Interviewer: The target is a DUF5666 domain-containing protein from Hyalangium minutum, possibly just one domain of it, and the binder is a nanobody.

Target sequence: MGPGSVVRQSAPNTEVFQGTLRALEGDRMRMVDANGYVYEFGVGQQTRIMGPEGESVSPQSLREGMPVRIVTQPGGTENEVVTLQAFNPVSASSQ

Starting nanobody: QVQLVESGGRLVQTGGSLRLSCAASGDVLILKLMGWFRQAPGKEREFVAAIRLRTGLKYYADSVAGRFTISRDNAKNTVALQMNSLKPEDTAIYYCAASRSPDVGGPFDYWGQGTQVTVSS

Here is the predicted structure of the unmutated complex.
């Protein structure tokens, strides 16, 4: 059972998404989930970007392929990212 | 109770662009998600793109991400699919679809008649 459209509400008007970072460009990001859907979200100055321990990190440190956890809420006409937590990719060959 | 009408399908050359439109009418307030599927001859219908009508969250199949853009016009109850960098493998009947659920992975409840897109070499 894949985590395709898994959405969890952690507070009113918020949603949680998990996937792999595909792109972070200007005011947009894309993420791909385990079922292969590519999501597009709005990002802005209010977006908190975090590393694996919840520490603030630079957007320039993020790379395509990193696992991400995204919290969103509606903002204006777009679905906006409140927090983007990125994790270090782990090779499947590690034992 | 909901009718979906597609338009814009035609013949285009490889590398070309095309914009499809879908207008919804009837009980449109029950719709949460609208999008596009396509079916090539001899193949199963496949997901292309969708947009949540309340929030504007956009979804794409990996095969079209970066080339296709879905958009909505809430005042006209329409969605559009801008298709750029078209390839022969994009040749298909494109169907507009809509759902009462916001979940992209679930079944879609309403379907248009389809519009043919043909991409020549």
């Amino acid at each position: 059972m894949g985590p395709g459209s898994v959405v969890r509400q952690s507070a009113p008007n918020t949603e949680v998404f998990q996937g792999t970072l595909r792109a972070l460009e200007g005011d947009r990001m894309r993420m791909v989930d385990a079922n292969g859907y590519v999501y597009e979200f709005g990002v802005g100055q209010q977006t908190r970007i975090m590393g694996p321990e919840g520490e603030s990190v630079s957007p320039q440190s993020l790379r395509e392929g990193m696992p991400v956890r995204i919290v969103t809420q509606p903002g204006g006409t777009e679905n906006e990212v409140v927090t983007l937590q990125a994790f270090n990719p782990v090779s499947a060959s590690s034992q | 109770q909901v009718q979906l009408v597609e338009s814009g399908g035609r013949l285009v050359q490889t590398g070309g662009s095309l914009r499809l439109s879908c207008a919804a009418s009837g009980d449109v307030l029950i719709l949460k998600l609208m999008g596009w599927f396509r079916q090539a001859p001899g193949k199963e219908r496949e997901f292309v793109a969708a947009i949540r009508l309340r929030t504007g969250l956009k979804y794409y199949a990996d095969s079209v991400a970066g080339r296709f853009t879905i958009s909505r016009d809430n005042a006209k109850n329409t969605v559009a699919l801008q298709m750029n960098s078209l390839k022969p493998e994009d040749t298909a009947i494109y169907y507009c679809a809509a759902s009462r659920s916001p979940d992209v992975g679930g079944p879609f409840d309403y379907w248009g008649q389809g519009t043919q897109v043909t991409v020549s070499s």

Where does the nanobody sit?

Designer: On target strands carrying E15, F17 and Y37 through F41, and the loop from G75 to N79. The binder's K58 and Y60 pair backbones with the target's E40 and V38. Numbering is sequential along each chain, not by an antibody scheme. Every structure and binding effect here is a computational judgment, not a measurement.

Interviewer: Does the binder mutation L57W, in CDR2, gain or lose affinity?

Designer: It loses heavily, by prediction. L57 nestles against the target's F17, Y39, F41 and N79, a largely aromatic patch suited to a greasy side chain. Tryptophan yields no reliable placement, so I can only infer that it is too bulky.

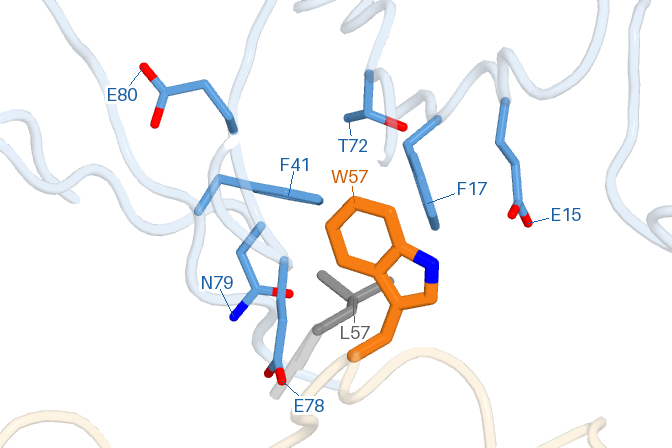
L57W near the target's F17, F41 and N79, with the old side chain gray, the new one orange and target residues blue. Each close-up shows one of several predicted models, with close polar atoms joined by dashes; only those that persist from model to model count as bonds in the text.

Interviewer: Is L57Y worse at binding than the starting design?

Designer: Yes, it is predicted to be far worse. Tyrosine reaches the target's E15 and P74 and hydrogen-bonds to T72, but gives up Y39. The new contacts apparently cannot make up for fitting a ring here.

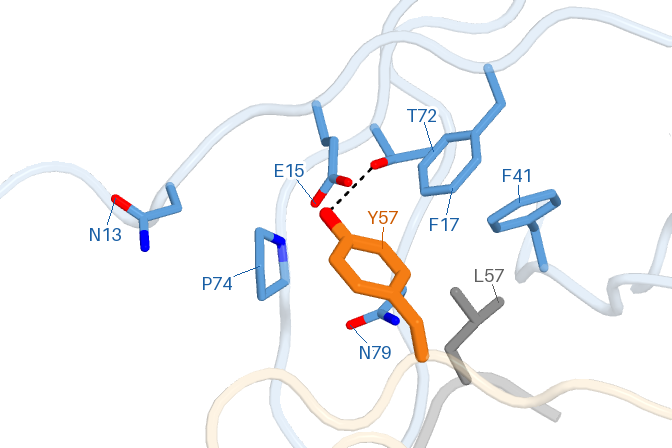
L57Y with the target's E15, F17, F41, T72 and P74.

Interviewer: What's your estimate for D103N with G105T, in CDR3?

Designer: Stronger binding, by this estimate, and it becomes the working design. Binder position 103 has no lasting target contact either way, and 105 only grazes the target's Y37 before and after. The contacts don't explain the gain.

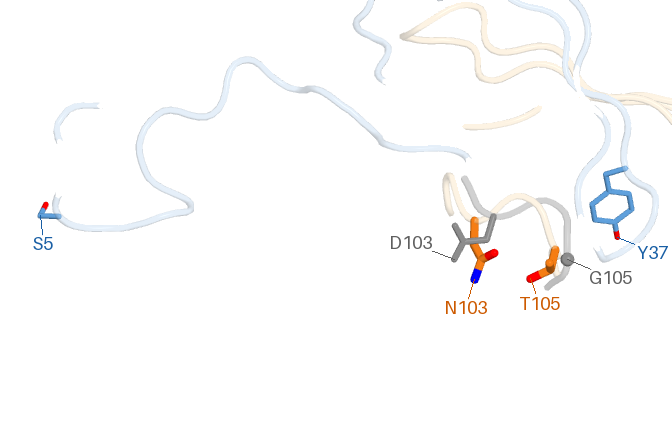
D103N and G105T with the target's S5 and Y37.

Interviewer: Do R52N, R54I, G56A and L57M together make a stronger binder or a weaker one?

Designer: A much weaker one, as modelled. The binder loses R52's salt bridge to the target's E15, R54's light touch on N13 and P74, and T55's backbone pairing with N79. A56 adds packing on T77 and E78, and M57 keeps leucine's partners. Removing both arginines near an acidic residue may be costly, but no single mutation can be blamed.

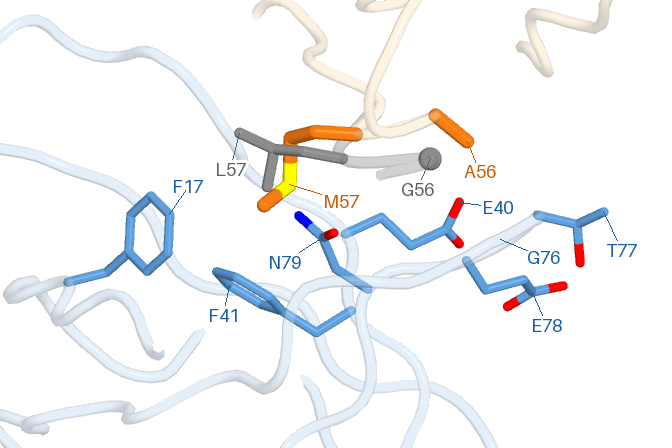
G56A and L57M with the target's F17, F41, T77, E78 and N79.

Interviewer: Before I order L57F, does it hurt binding?

Designer: Yes, predicted binding suffers badly. Leucine's fit against the target's F17, Y39, F41 and N79 gives way to an uncertain placement. Phenylalanine lacks tyrosine's hydroxyl, which suggests the ring itself is the trouble.

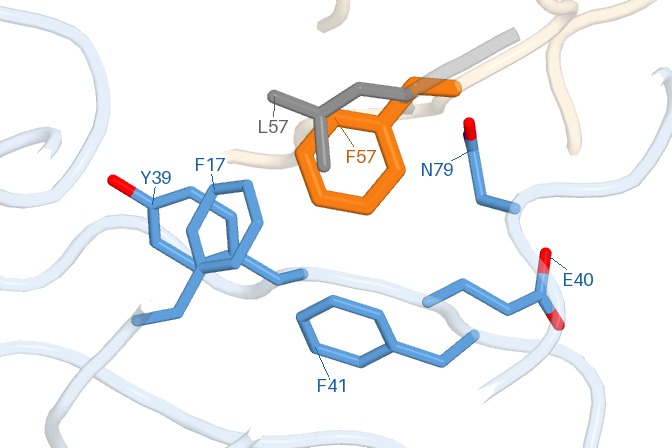
L57F with the target's F17, Y39, F41 and N79.

Interviewer: Does G56Y gain or lose affinity?

Designer: It gains predicted affinity and joins the working design. Glycine only brushes the target's loop, whereas tyrosine lies against T77 and E78. The binder's K58 also gains a salt bridge to E78, while T55 swaps its backbone pairing with N79 for a different hydrogen bond there. A side chain at 56 probably fills unused space.

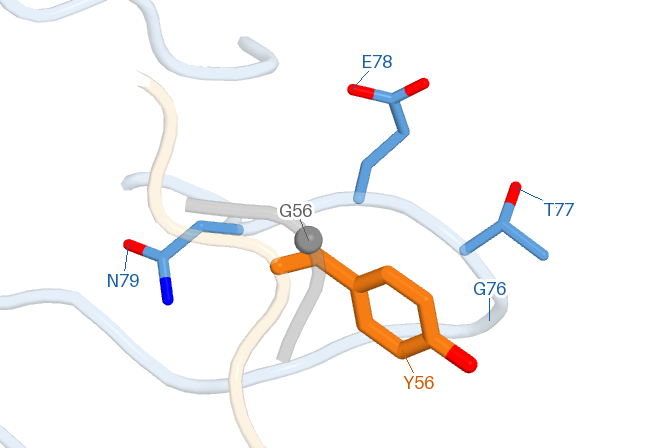
G56Y with the target's T77, E78 and N79.

Interviewer: Is L57H with V104M worse than the working design?

Designer: Yes, far worse in the prediction. Like tyrosine, histidine leaves the target's Y39, touches E15 and hydrogen-bonds to T72. M104 stays on Y37, but the binder's Y59 loses Y37 and its Y60 loses a hydrogen bond to E40. I suspect the ring at 57 again, though the mutations aren't separated.

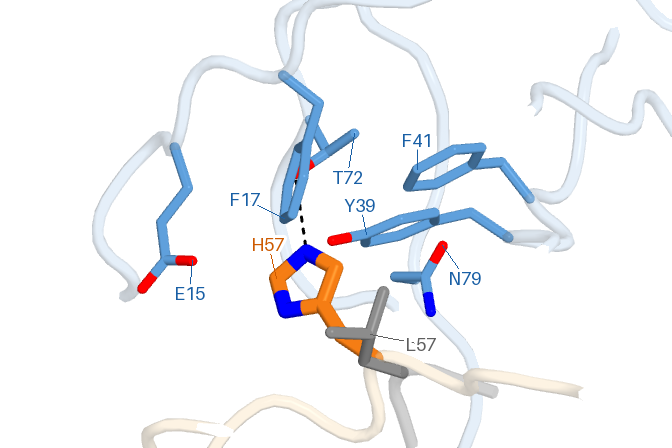
L57H with the target's E15, F17, Y39, F41 and T72.

Interviewer: Would V104I strengthen, weaken or preserve binding?

Designer: Preserve it, by this estimate, so valine stays. This CDR3 side chain shifts from the target's Y37 to Y39, trading one tyrosine surface for another, an apparently even exchange.

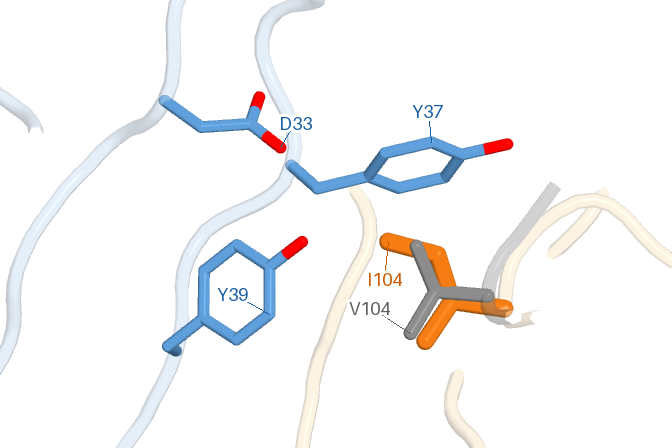
V104I with the target's Y37 and Y39.

Interviewer: Is R52L with T55I a stronger binder or a weaker one?

Designer: Neither; it is expected to bind equivalently, and isn't adopted. L52 loses the salt bridge to the target's E15, and I55 trades the hydrogen bond to N79 for packing on E15 and P74. The binder's R54 now pairs with E15, which may compensate by keeping a positive charge there.

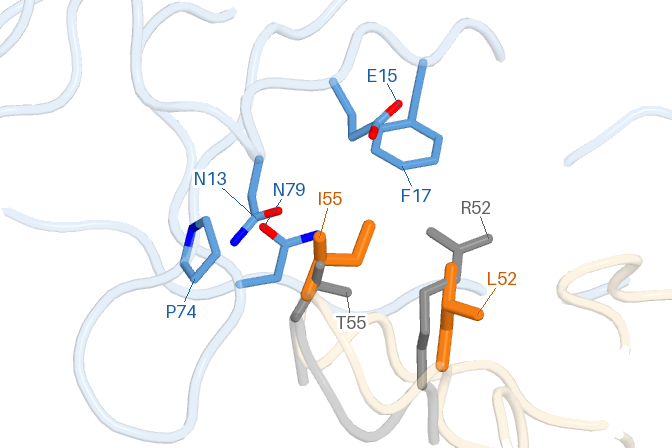
R52L and T55I with the target's E15, P74 and N79.

Interviewer: Would L33I, Y56I, N103D and T105G together hurt binding?

Designer: No, they are predicted to help, and this becomes the working design. I56 keeps the packing on the target's T77 and E78 and adds backbone pairing with N79. The binder's K58 gains a hydrogen bond to T77's backbone and V104 gains Y39, though L57 loses N79 and Y60 loses its hydrogen bond to E40. Position 33, in CDR1, has no lasting target contact, and 103 and 105 revert to their starting residues. Isoleucine's strand-favoring shape may suit the pairing, but the credit belongs to the set.

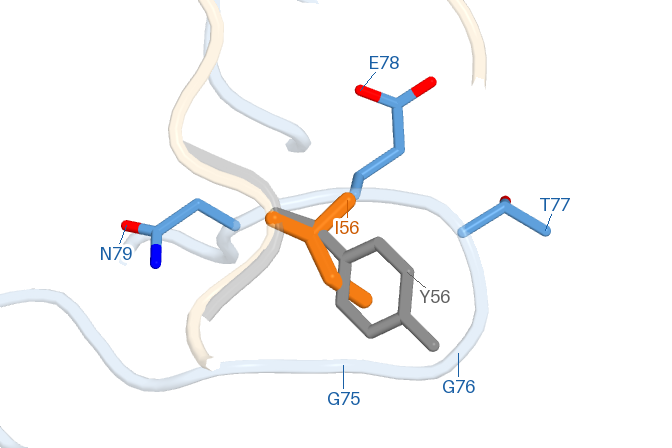
Y56I with the target's T77, E78 and N79.

Interviewer: Does I56L with V104A gain or lose affinity?

Designer: It loses predicted affinity. L56 still rests on the target's T77 and E78 but drops the N79 pairing, and the binder's K58 lets go of T77 and E78. The shorter A104 keeps Y37 but not Y39. Either mutation could be responsible.

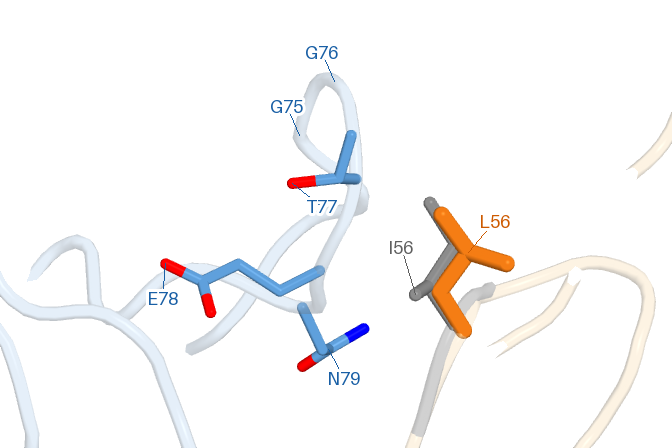
I56L with the target's T77, E78 and N79.

Interviewer: Is R54K with I56A worse than the working design?

Designer: No, they're comparable as modelled, so nothing changes. K54 leans on the target's N13 where arginine hydrogen-bonds to it. A56 keeps only E78, while the binder's L57 regains N79, perhaps offsetting the loss.

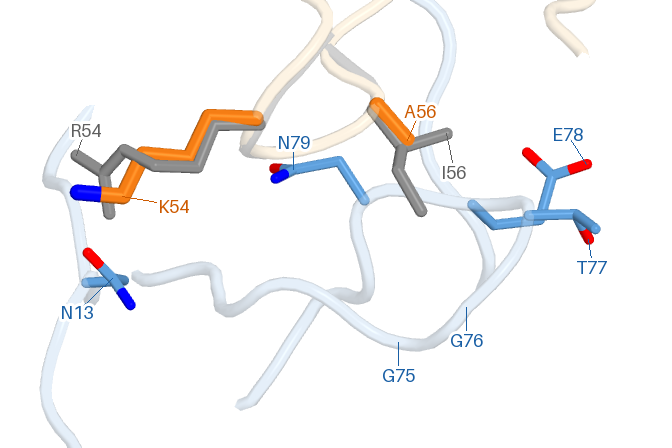
R54K and I56A with the target's N13, E78 and N79.

Interviewer: What's your estimate for T55Q with I56L?

Designer: Predicted binding is preserved, and the working design stands. Q55 keeps the hydrogen bond to the target's N79, and L56 keeps isoleucine's packing and backbone pairing. The binder's K58 again loses T77 and E78, so those contacts look dispensable. That casts suspicion on V104A in the earlier pair, although Q55 could be helping leucine here.

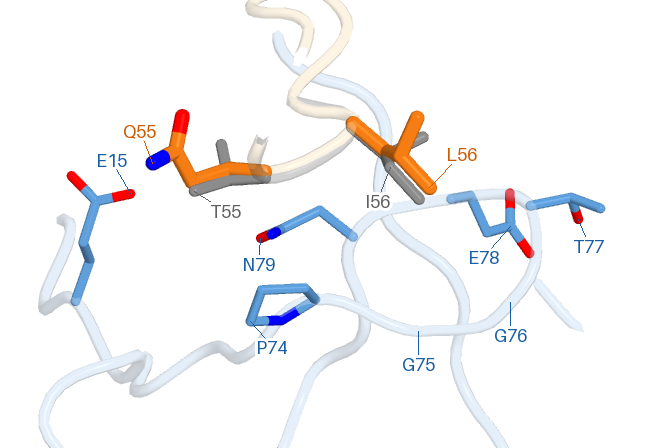
T55Q and I56L with the target's T77, E78 and N79.

Interviewer: Does R54N with L57V make a stronger binder or a weaker one?

Designer: Neither, by prediction, so it isn't kept. N54 loses the hydrogen bond to the target's N13. V57 holds F17 and Y39 and exchanges F41 for N79. A smaller branched, nonpolar side chain seems to fit where rings don't.

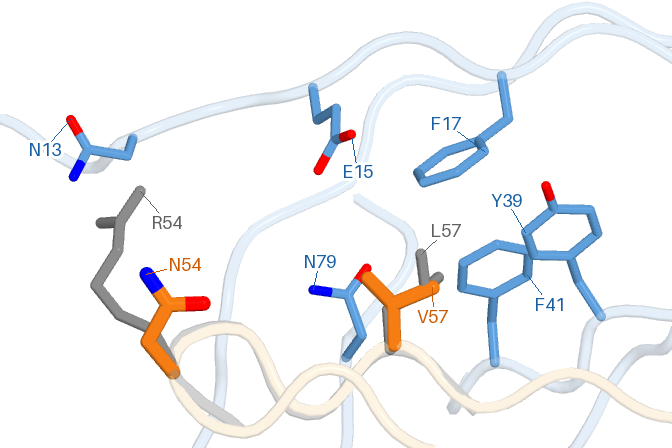
R54N and L57V with the target's N13, F17, Y39, F41 and N79.

Interviewer: Before I order I56G with V104I, does the pair hurt binding?

Designer: Yes, computed binding suffers. Glycine gives up the packing on the target's T77 and E78 and the N79 pairing, and the binder's T55 and K58 lose their hydrogen bonds to that loop. I104 keeps Y37 but not Y39. Since V104I was neutral in an earlier design, the bare, flexible glycine is the likelier cause.

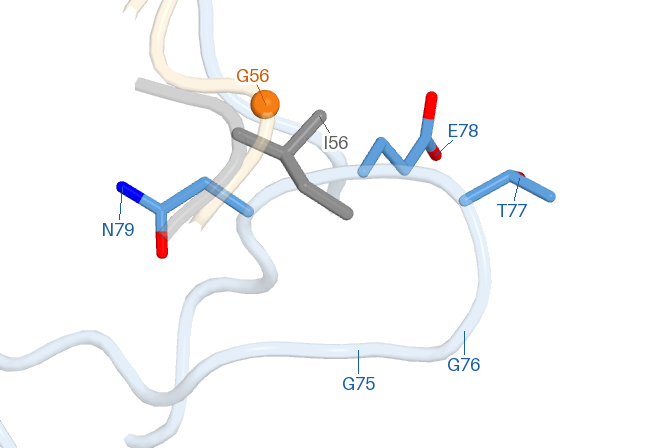
I56G with the target's T77, E78 and N79.

Interviewer: Does I56A alone gain or lose affinity?

Designer: Neither; predicted affinity is unchanged, and isoleucine stays. Alanine keeps the target's E78 but loses T77 and the N79 pairing. Meanwhile the binder's L57 picks up N79, and its R72 hydrogen-bonds to G76's backbone. Even a methyl group seems enough here.

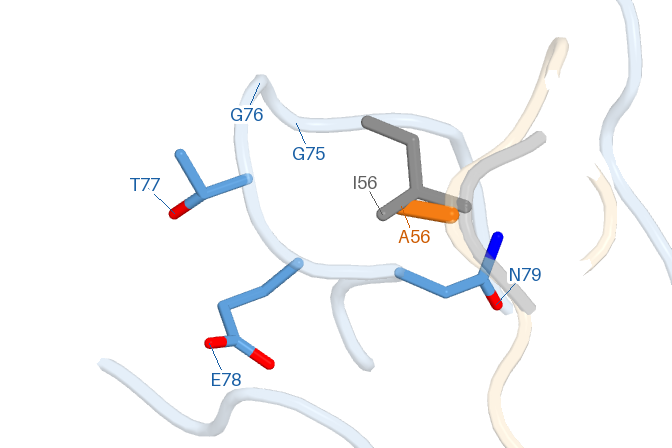
I56A with the target's G76, T77, E78 and N79.

Interviewer: Is R52Y worse than the working design?

Designer: Yes, it is predicted to be worse. The salt bridge to the target's E15 disappears, and tyrosine finds no lasting partner. The binder's L57 gains N79, while V104 loses Y39. Unlike the R52L design, this one shows no replacement bridge from R54, which may explain the difference.

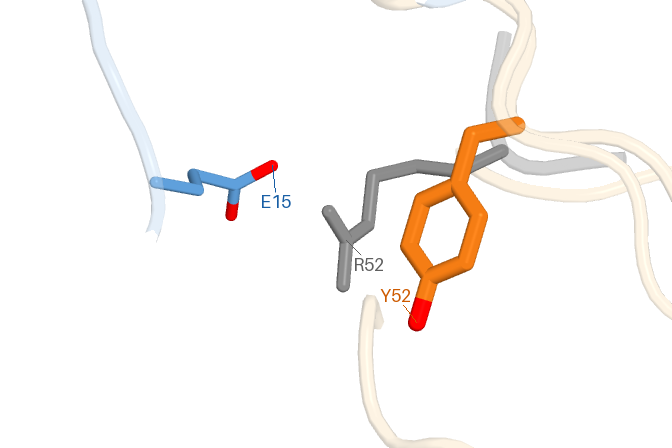
R52Y with the target's E15.

Interviewer: Would R54S strengthen, weaken or preserve binding?

Designer: Preserve it, by this estimate, and arginine stays. Serine drops the hydrogen bond to the target's N13 and merely skims P74. As with lysine and asparagine, that bond seems to matter little while the binder's R52 is in place.

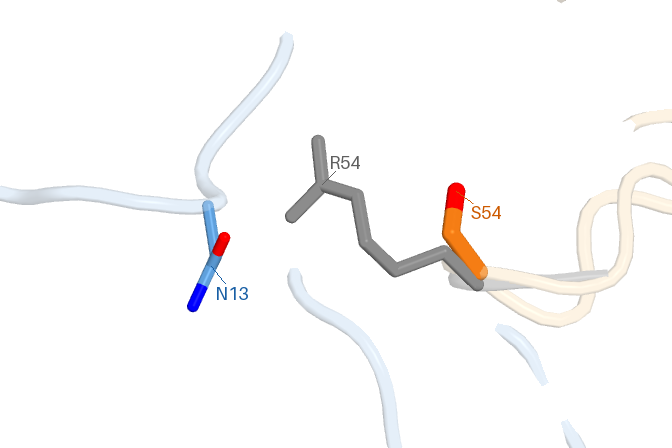
R54S with the target's N13.

Interviewer: Is V104I, on the present working design, a stronger binder or a weaker one?

Designer: Neither; it is predicted to bind equivalently, so valine stays. Isoleucine keeps the target's Y37 and loses Y39, with no evident cost. That further implicates glycine in the I56G pair.

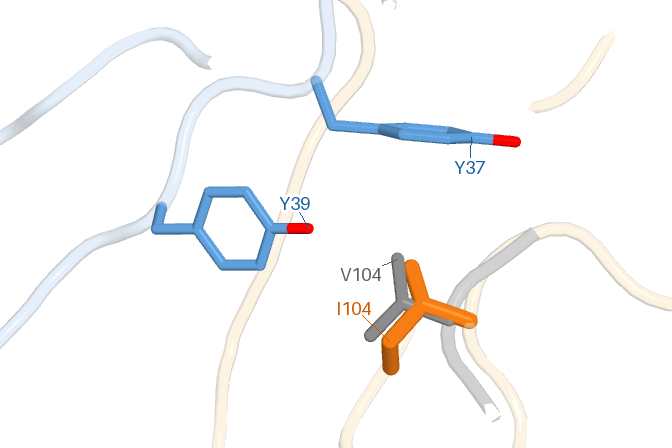
V104I with the target's Y37 and Y39.

Interviewer: Which design comes out best overall?

Designer: The working design from the L33I, Y56I, N103D and T105G step. It differs from the start only by L33I and G56I, yet is predicted to bind far better, with a confidently modelled interface.

Best design: QVQLVESGGRLVQTGGSLRLSCAASGDVLILKIMGWFRQAPGKEREFVAAIRLRTILKYYADSVAGRFTISRDNAKNTVALQMNSLKPEDTAIYYCAASRSPDVGGPFDYWGQGTQVTVSS

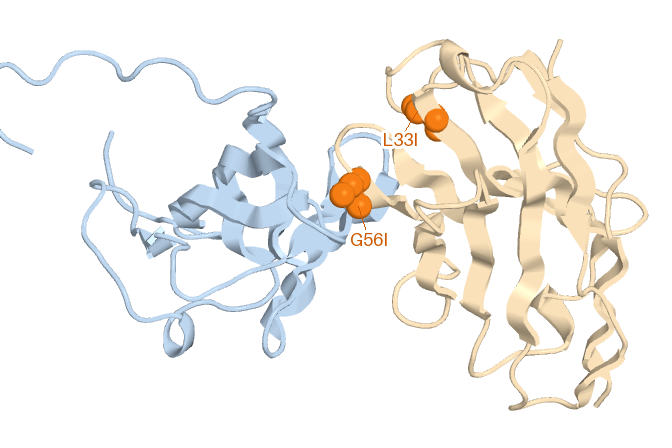
The whole final complex, with the target pale blue, the binder pale orange and side chains that differ from the start as orange spheres.

Interviewer: So what does this target want from a binder?

Designer: The predictions favor an interface carried by CDR2 and the adjoining framework. At binder position 57, they favor leucine, or perhaps valine, against the target's F17 and Y39. Position 56 wants a side chain against the T77 and E78 loop: isoleucine is in the best design, and alanine does about as well. The target's E15 appears to want a positive partner, normally the binder's R52, while 54 and 55 are more forgiving. At 104, valine or isoleucine suits the target's Y37 and Y39.

The best design also keeps backbone pairing from its K58 and Y60 to the target's E40 and V38, a salt bridge from its D62 to R22, and packing by its F47 and Y59 on Y37, though none of those binder positions is varied. The predictions argue most strongly against aromatic rings at 57, then against glycine at 56 and leaving E15 unpaired, and more tentatively against alanine at 104.